Q: The target is a phage XkdN-like protein from Lactobacillaceae: MAQVNISDFLAQNVSNEPVTEEVRFKRFKSPFIIKEITNDESDQLTKQATVRHIDKRTRQVVEQTDATKYAELLVVASVVQPNLNSAELQKSYGTMGKPVETLKKMLKFSELNELTQRVTDLVGVNNNLDEDVDTVKK
The starting minibinder is: QSEAERLMRMVRNFLEQMERGEVSKSSKVITLNVFERLAQRIPLTEEQKRVFRRLLRKIRRRMNR

Predicted starting complex, target first:
Amino acid sequence: MAQVNISDFLAQNVSNEPVTEEVRFKRFKSPFIIKEITNDESDQLTKQATVRHIDKRTRQVVEQTDATKYAELLVVASVVQPNLNSAELQKSYGTMGKPVETLKKMLKFSELNELTQRVTDLVGVNNNLDEDVDTVKK
Amino acid sequence: QSEAERLMRMVRNFLEQMERGEVSKSSKVITLNVFERLAQRIPLTEEQKRVFRRLLRKIRRRMNR
């Protein structure tokens, strides 16, 4: 009865559906849908936000992650609905090729703040599941 | 511990961008929100917490500039 099969862990038998959440704003007929970010996605965002330059003092190549670019890419990557890469959507806001700028023009300040909080909380929950279990009684 | 060090480097980079005047109002909101929440989830030493609070204070003074 308590038999553990390796088949329980095979990729095809494990849910790959990301945790999602709806975020509703009064101005929009449809909700935003956001998702958790995988470790691979986070690594890719870090690479996208990292720049190389030569440190004038040491004359060595250094890599520095652009903090605002990383944070913006994280929020955009989390948004499943609307599709921020949609050419139609981007064109309607005058921000072709710029999903981050599309989001920033689409939302009011309060809405952007709320969406970012929800995205960051969703990402944090996945990263801290074991710790949250240990601290539930607080 | 490496996660805490990465967070601290990004927060310092954010402050540098703000000091150079390179951050739009909306980018300030997104970035501050992300890092404040990450700092709540990443275990930091007491020294790191003091540094983080000092960096945040400097960042917040620049939010309205």

A: All structures and binding outcomes here are computed predictions, not assay measurements.

Q: Binder Q17 hydrogen-bonds to target D66 and T68, and binder S27 to target E72 and K104. Does Q17H/S27M preserve, improve or reduce binding?

A: Predicted binding is greatly reduced, with no reliable complex. Both mutations probably disrupt those bonds, and methionine cannot replace serine's hydroxyl.

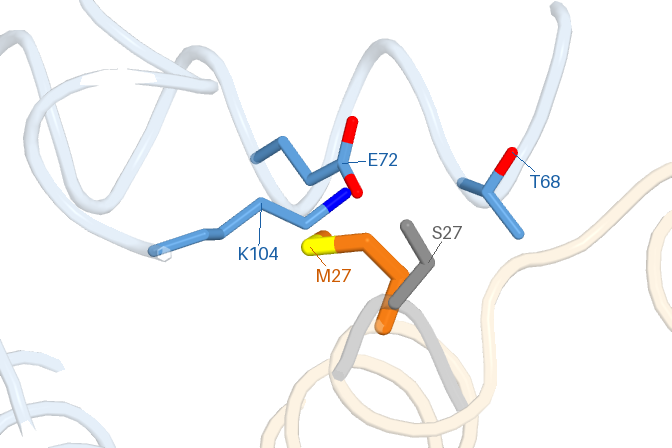
S27M overlaid on the reference near target T68, E72 and K104, with old side chain gray, new orange and target blue. Dashes in these pictures mark polar contacts in a single prediction; a bond that most other predictions lack is treated as absent in the text.

Q: R6 and R9, in the binder's first helix, make no lasting contact. Is R6L/R9Q good or bad?

A: Good, in the predictions, and it becomes the reference. L6 grazes target T46 and T65, while Q9 hydrogen-bonds to the T65 backbone. Either new contact could contribute.

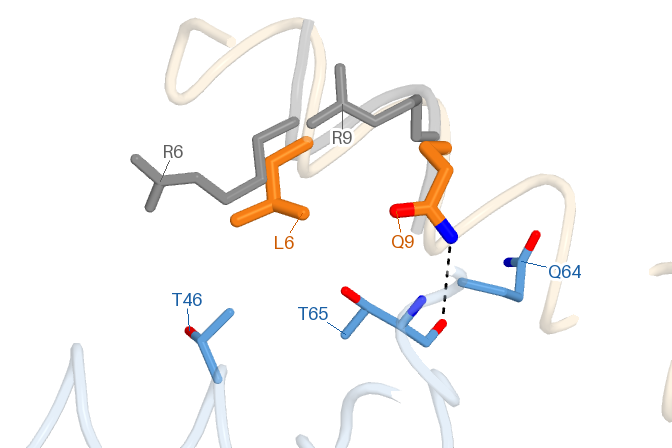
R6L/R9Q near target T46, Q64 and T65.

Q: In the binder's second helix, I30 rests against target A71, E72 and L112, near S27's hydrogen bonds. Does S27E/I30V stick better?

A: No, predicted binding is far worse, with no dependable placement. Glutamate may repel target E72, and valine offers less nonpolar surface.

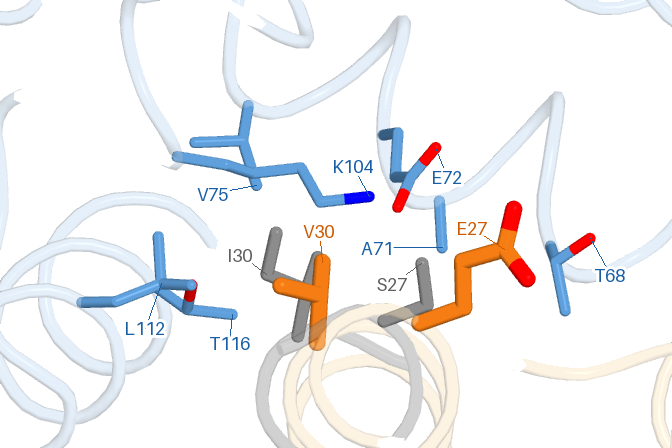
S27E/I30V near target E72, K104 and L112.

Q: Binder F14 contacts target T68, while binder R41 touches target V125 and salt-bridges D121. What is the impact of F14Y/R41Y?

A: Computed binding is essentially unaffected, so the reference stays. Y14 keeps T68. Y41 hydrogen-bonds to D121 and contacts G124 and V125, perhaps compensating for the lost salt bridge.

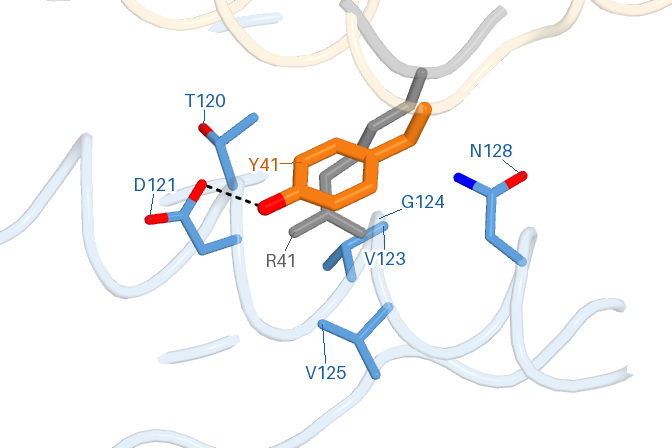
R41Y near target D121, G124 and V125.

Q: Binder V34 sits against target A71 and L74, and binder L38 brushes target T120. What happens with V34N/L38Q?

A: Binding likely drops sharply, and no convincing complex emerges. Polar amides probably suit this largely nonpolar patch poorly.

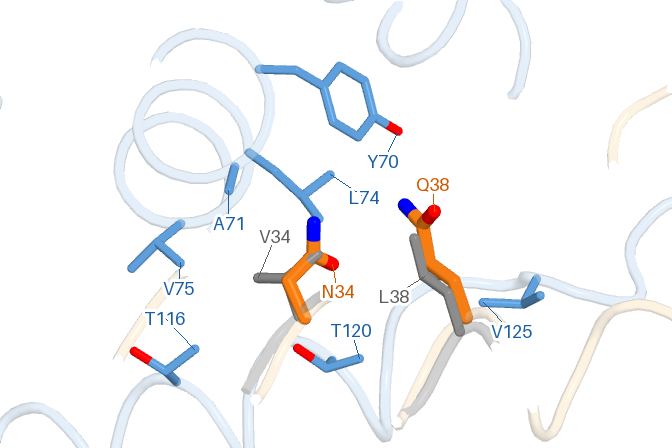
V34N/L38Q overlaid on the reference near target A71, L74 and T120.

Q: Binder E3 skims target V125 and N127, and binder F14 meets target T68. True or false: E3L/F14Y boosts affinity.

A: False; predicted affinity falls steeply, leaving the placement uncertain. F14Y was tolerated alongside R41Y, casting suspicion on E3L, though its faint contacts offer no explanation.

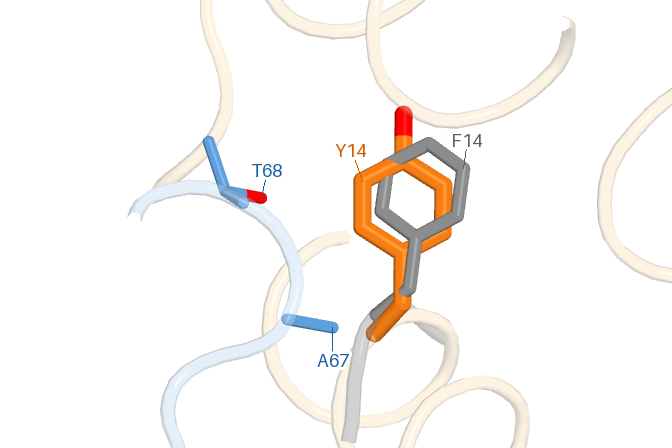
F14Y near target A67 and T68.

Q: Binder N13 touches target Q64 and A67, bonding to the A67 backbone. With neighboring F14 on target T68, does N13D/F14L preserve, improve or reduce binding?

A: Modelled binding is much reduced. D13 keeps the backbone bond and adds one to Q64, but its negative charge approaches target D66, suggesting repulsion. L14 only grazes A67 and T68.

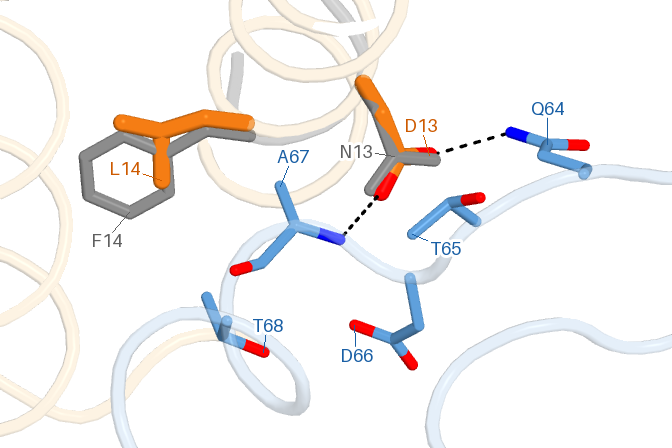
N13D/F14L near target D66, A67 and T68.

Q: Binder N33 hydrogen-bonds to target N113 and touches T116, while binder F14 still contacts target T68. Good or bad: F14L/N33M?

A: Good, as computed, making this the reference. M33 lies along T116 and Q117, and L14 again touches lightly. Binder V29 shifts from target N113 to F109, and binder T31 gains target A67. Extra nonpolar packing may outweigh the lost hydrogen bond.

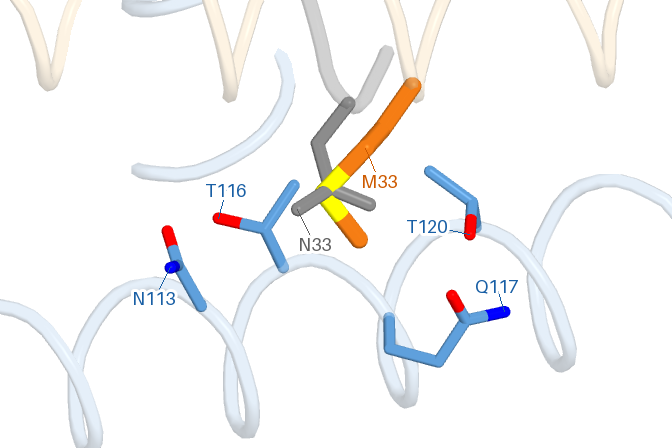
N33M near target N113, T116 and Q117.

Q: Binder N13 bonds to target A67's backbone, while F52, in the third helix, has no persistent target contact. Does N13D/F52A stick better?

A: No, it is predicted to bind far worse. D13 again approaches target D66. Two large losses with N13D suggest repulsion, although F52A could also weaken the binder's fold.

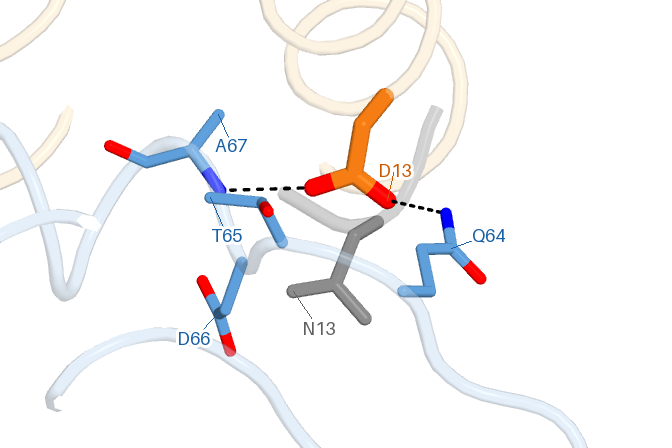
N13D near target Q64, D66 and A67.

Q: Binder S26 touches target F109; binder S27 contacts target T68 and bonds to E72 and K104. What impact does S26Q/S27E have?

A: Predicted binding decreases greatly. Q26 bonds to F109's backbone and reaches L112. E27 salt-bridges K104 but approaches the like-charged E72. A neutral hydroxyl probably serves this oppositely charged pair better.

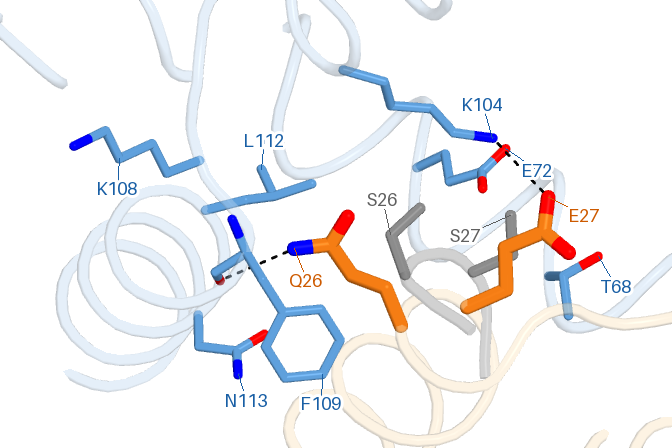
S26Q/S27E near target E72, K104 and F109.

Q: S24, in a binder loop, hydrogen-bonds to target K104, and binder R41 now skims target V123, G124 and N126. What happens with S24F/R41Q?

A: Binding likely plunges, with no trustworthy arrangement. Position 41 accepted tyrosine, so replacing S24's hydroxyl with a bulky ring is the likelier cause.

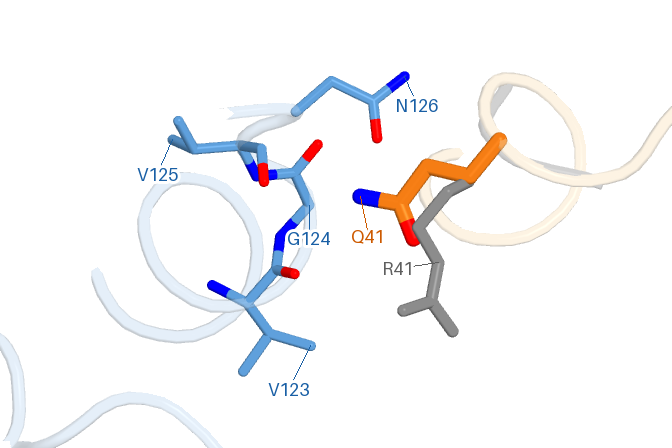
R41Q overlaid on the reference near target V123, G124 and N126.

Q: Binder E3 now lacks a stable contact, and binder I30 meets target A71, E72 and L112. True or false: E3K/I30V raises affinity.

A: True, predicted affinity rises, and this becomes the reference. K3 salt-bridges target D43, V30 contacts target L112 and T116, and binder L6 and Q9 settle against target T46 and T65, respectively. The charge pairing plausibly helps, though neither mutation is isolated. Valine's acceptance here points to S27E in the earlier S27E/I30V loss.

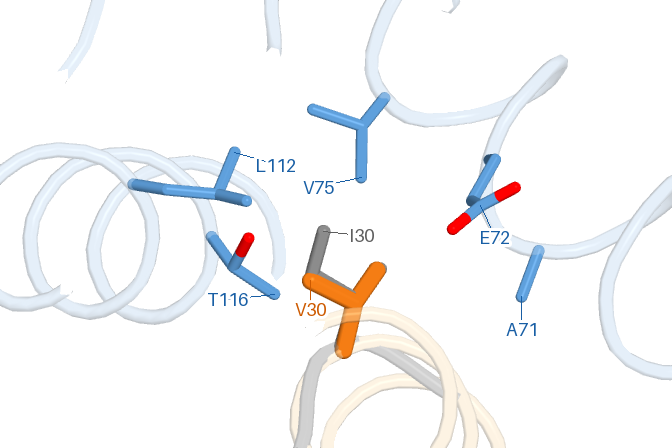
I30V near target A71, L112 and T116.

Q: Binder E16 grazes target Q64. Binder R37 touches target T120 and V123, bonds to T120's backbone and salt-bridges D121. Does E16Q/R37K preserve, improve or reduce binding?

A: Predicted binding is preserved, leaving the reference unchanged. Q16 hydrogen-bonds to Q64. K37 loses the backbone bond but keeps the salt bridge, suggesting either positive side chain can serve.

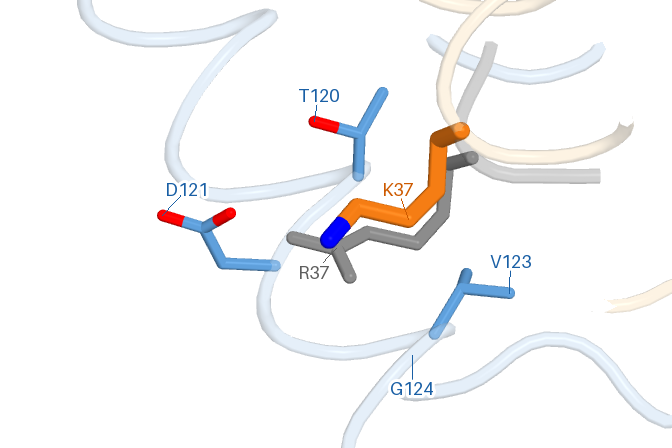
R37K near target T120, D121 and G124.

Q: Binder K25 contacts target F109, and binder R41 target V123. Good or bad: K25E/R41M?

A: Neither, by prediction, so the reference stands. E25 still meets F109, and M41 covers target V123, G124 and N127. Neither contact seems to require positive charge.

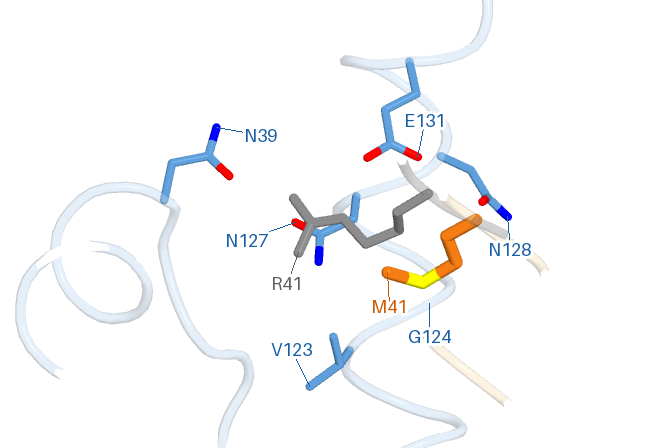
R41M near target V123, G124 and N127.

Q: Binder L6 lies against target T46 and T65, and binder M10 against target T65 and Y70. Does L6K/M10R stick better?

A: No, computed binding is much worse, with no well-defined complex. Charged side chains probably disrupt the first helix's nonpolar packing.

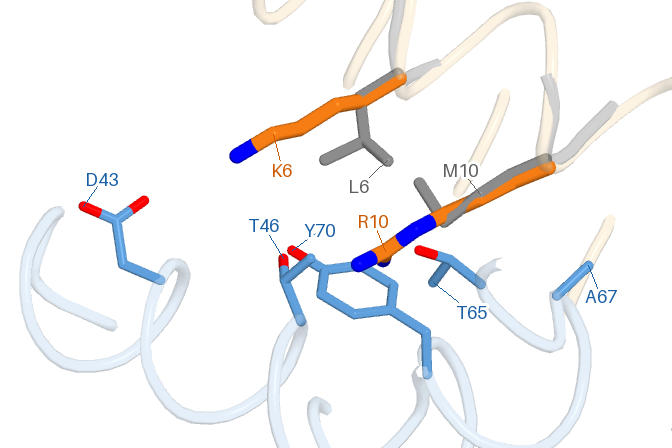
L6K/M10R overlaid on the reference near target T46, T65 and Y70.

Q: Binder S26 touches target F109, and binder V34 target A71. Identify the impact of S26W/V34Q.

A: Modelled binding decreases sharply. W26 spreads across target E72, V75, K104, F109 and L112 and bonds to T116, while Q34 meets A71 and L74. However, the first helix loses target D43, T46 and Y70, suggesting the added bulk displaces the binder.

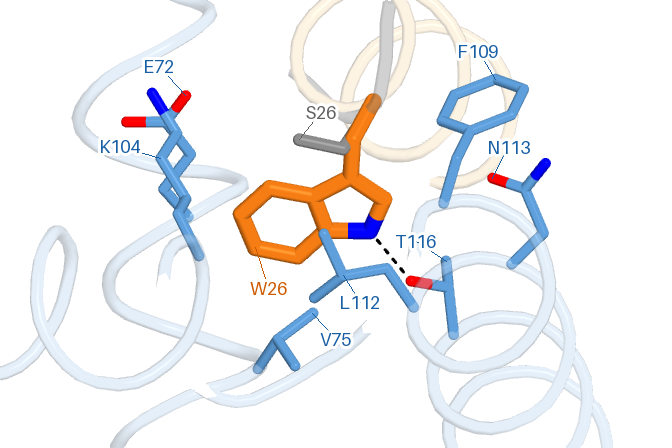
S26W near target E72, F109 and L112, with the old binder overlaid on the new pose.

Q: Binder E16 brushes target Q64, and binder V34 rests on target A71. What happens with E16P/V34I?

A: Binding likely falls a long way. I34 adds target V75 and T116, but P16 makes no lasting contact and binder Q9 loses target T65. Proline may distort the first helix, so isoleucine's own effect is unclear.

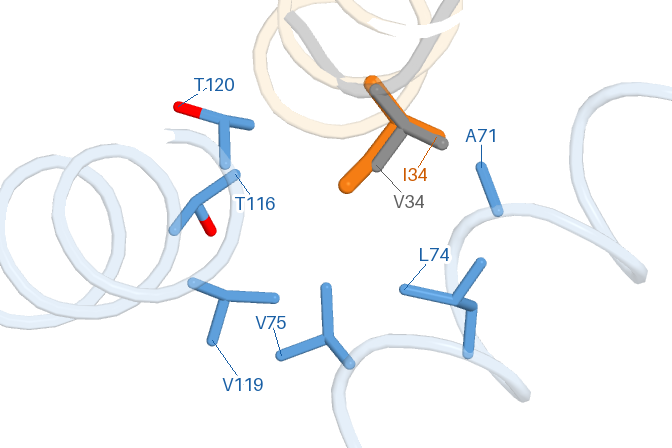
V34I near target A71, V75 and T116.

Q: Binder Q9 bonds to target T65's backbone, and binder S27 to target E72 and K104. True or false: Q9S/S27H boosts affinity.

A: False; expected affinity drops heavily, with no reliable placement. Serine may be too short to reach T65, and histidine too large for S27's niche.

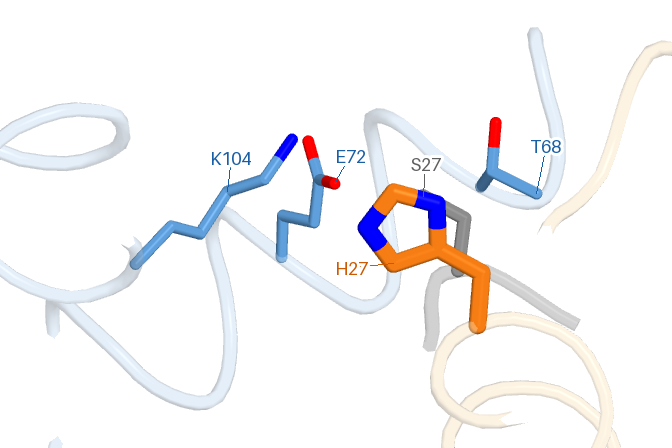
S27H near target T68, E72 and K104.

Q: Binder L14 lightly touches target A67 and T68, and binder K25 contacts target F109. Does L14V/K25E preserve, improve or reduce binding?

A: Predicted binding is greatly reduced. V14 only skims A67, E25 only skims F109, and binder Q9 loses target T65. Since K25E was tolerated before, valine, shorter and less helix-friendly, is the likelier cause.

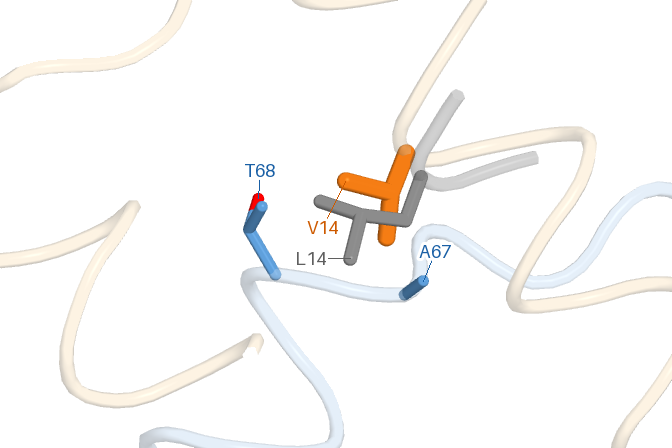
L14V near target A67 and T68.

Q: Which design is best overall?

A: The one carrying E3K/R6L/R9Q/F14L/I30V/N33M, predicted to bind far better than the start, with a confidently modelled interface: QSKAELLMQMVRNLLEQMERGEVSKSSKVVTLMVFERLAQRIPLTEEQKRVFRRLLRKIRRRMNR

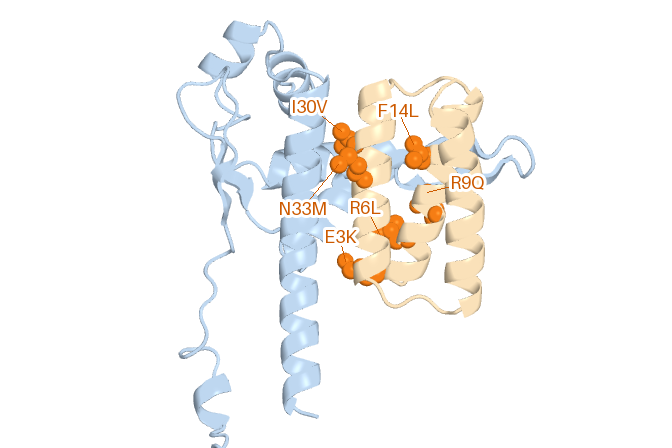
The final complex, with target pale blue, binder pale orange and mutated side chains as orange spheres.

Q: What does this target want from a binder?

A: The predictions favor two helices combining nonpolar packing with well-placed polar groups, though paired mutations leave individual contributions uncertain.

On the first helix, they favor a positive residue at 3 for target D43, nonpolar residues at 6 and 10 for target T46, T65 and Y70, and neutral amides at 9, 13 and 17 for target T65 through T68. Leucine suits position 14.

On the second, they favor small serines at 26 and 27, the latter bridging target E72 and K104. Nonpolar residues at 29, 30, 33 and 34 cover target F109, L112, T116 and A71, and a positive residue at 37 pairs with target D121. Position 41 appears permissive.

They disfavor negative charge at 13 or 27, bulk at 24, 26 or 27, charges at 6 and 10, polar amides at 34, and valine at 14 or proline at 16 in the first helix.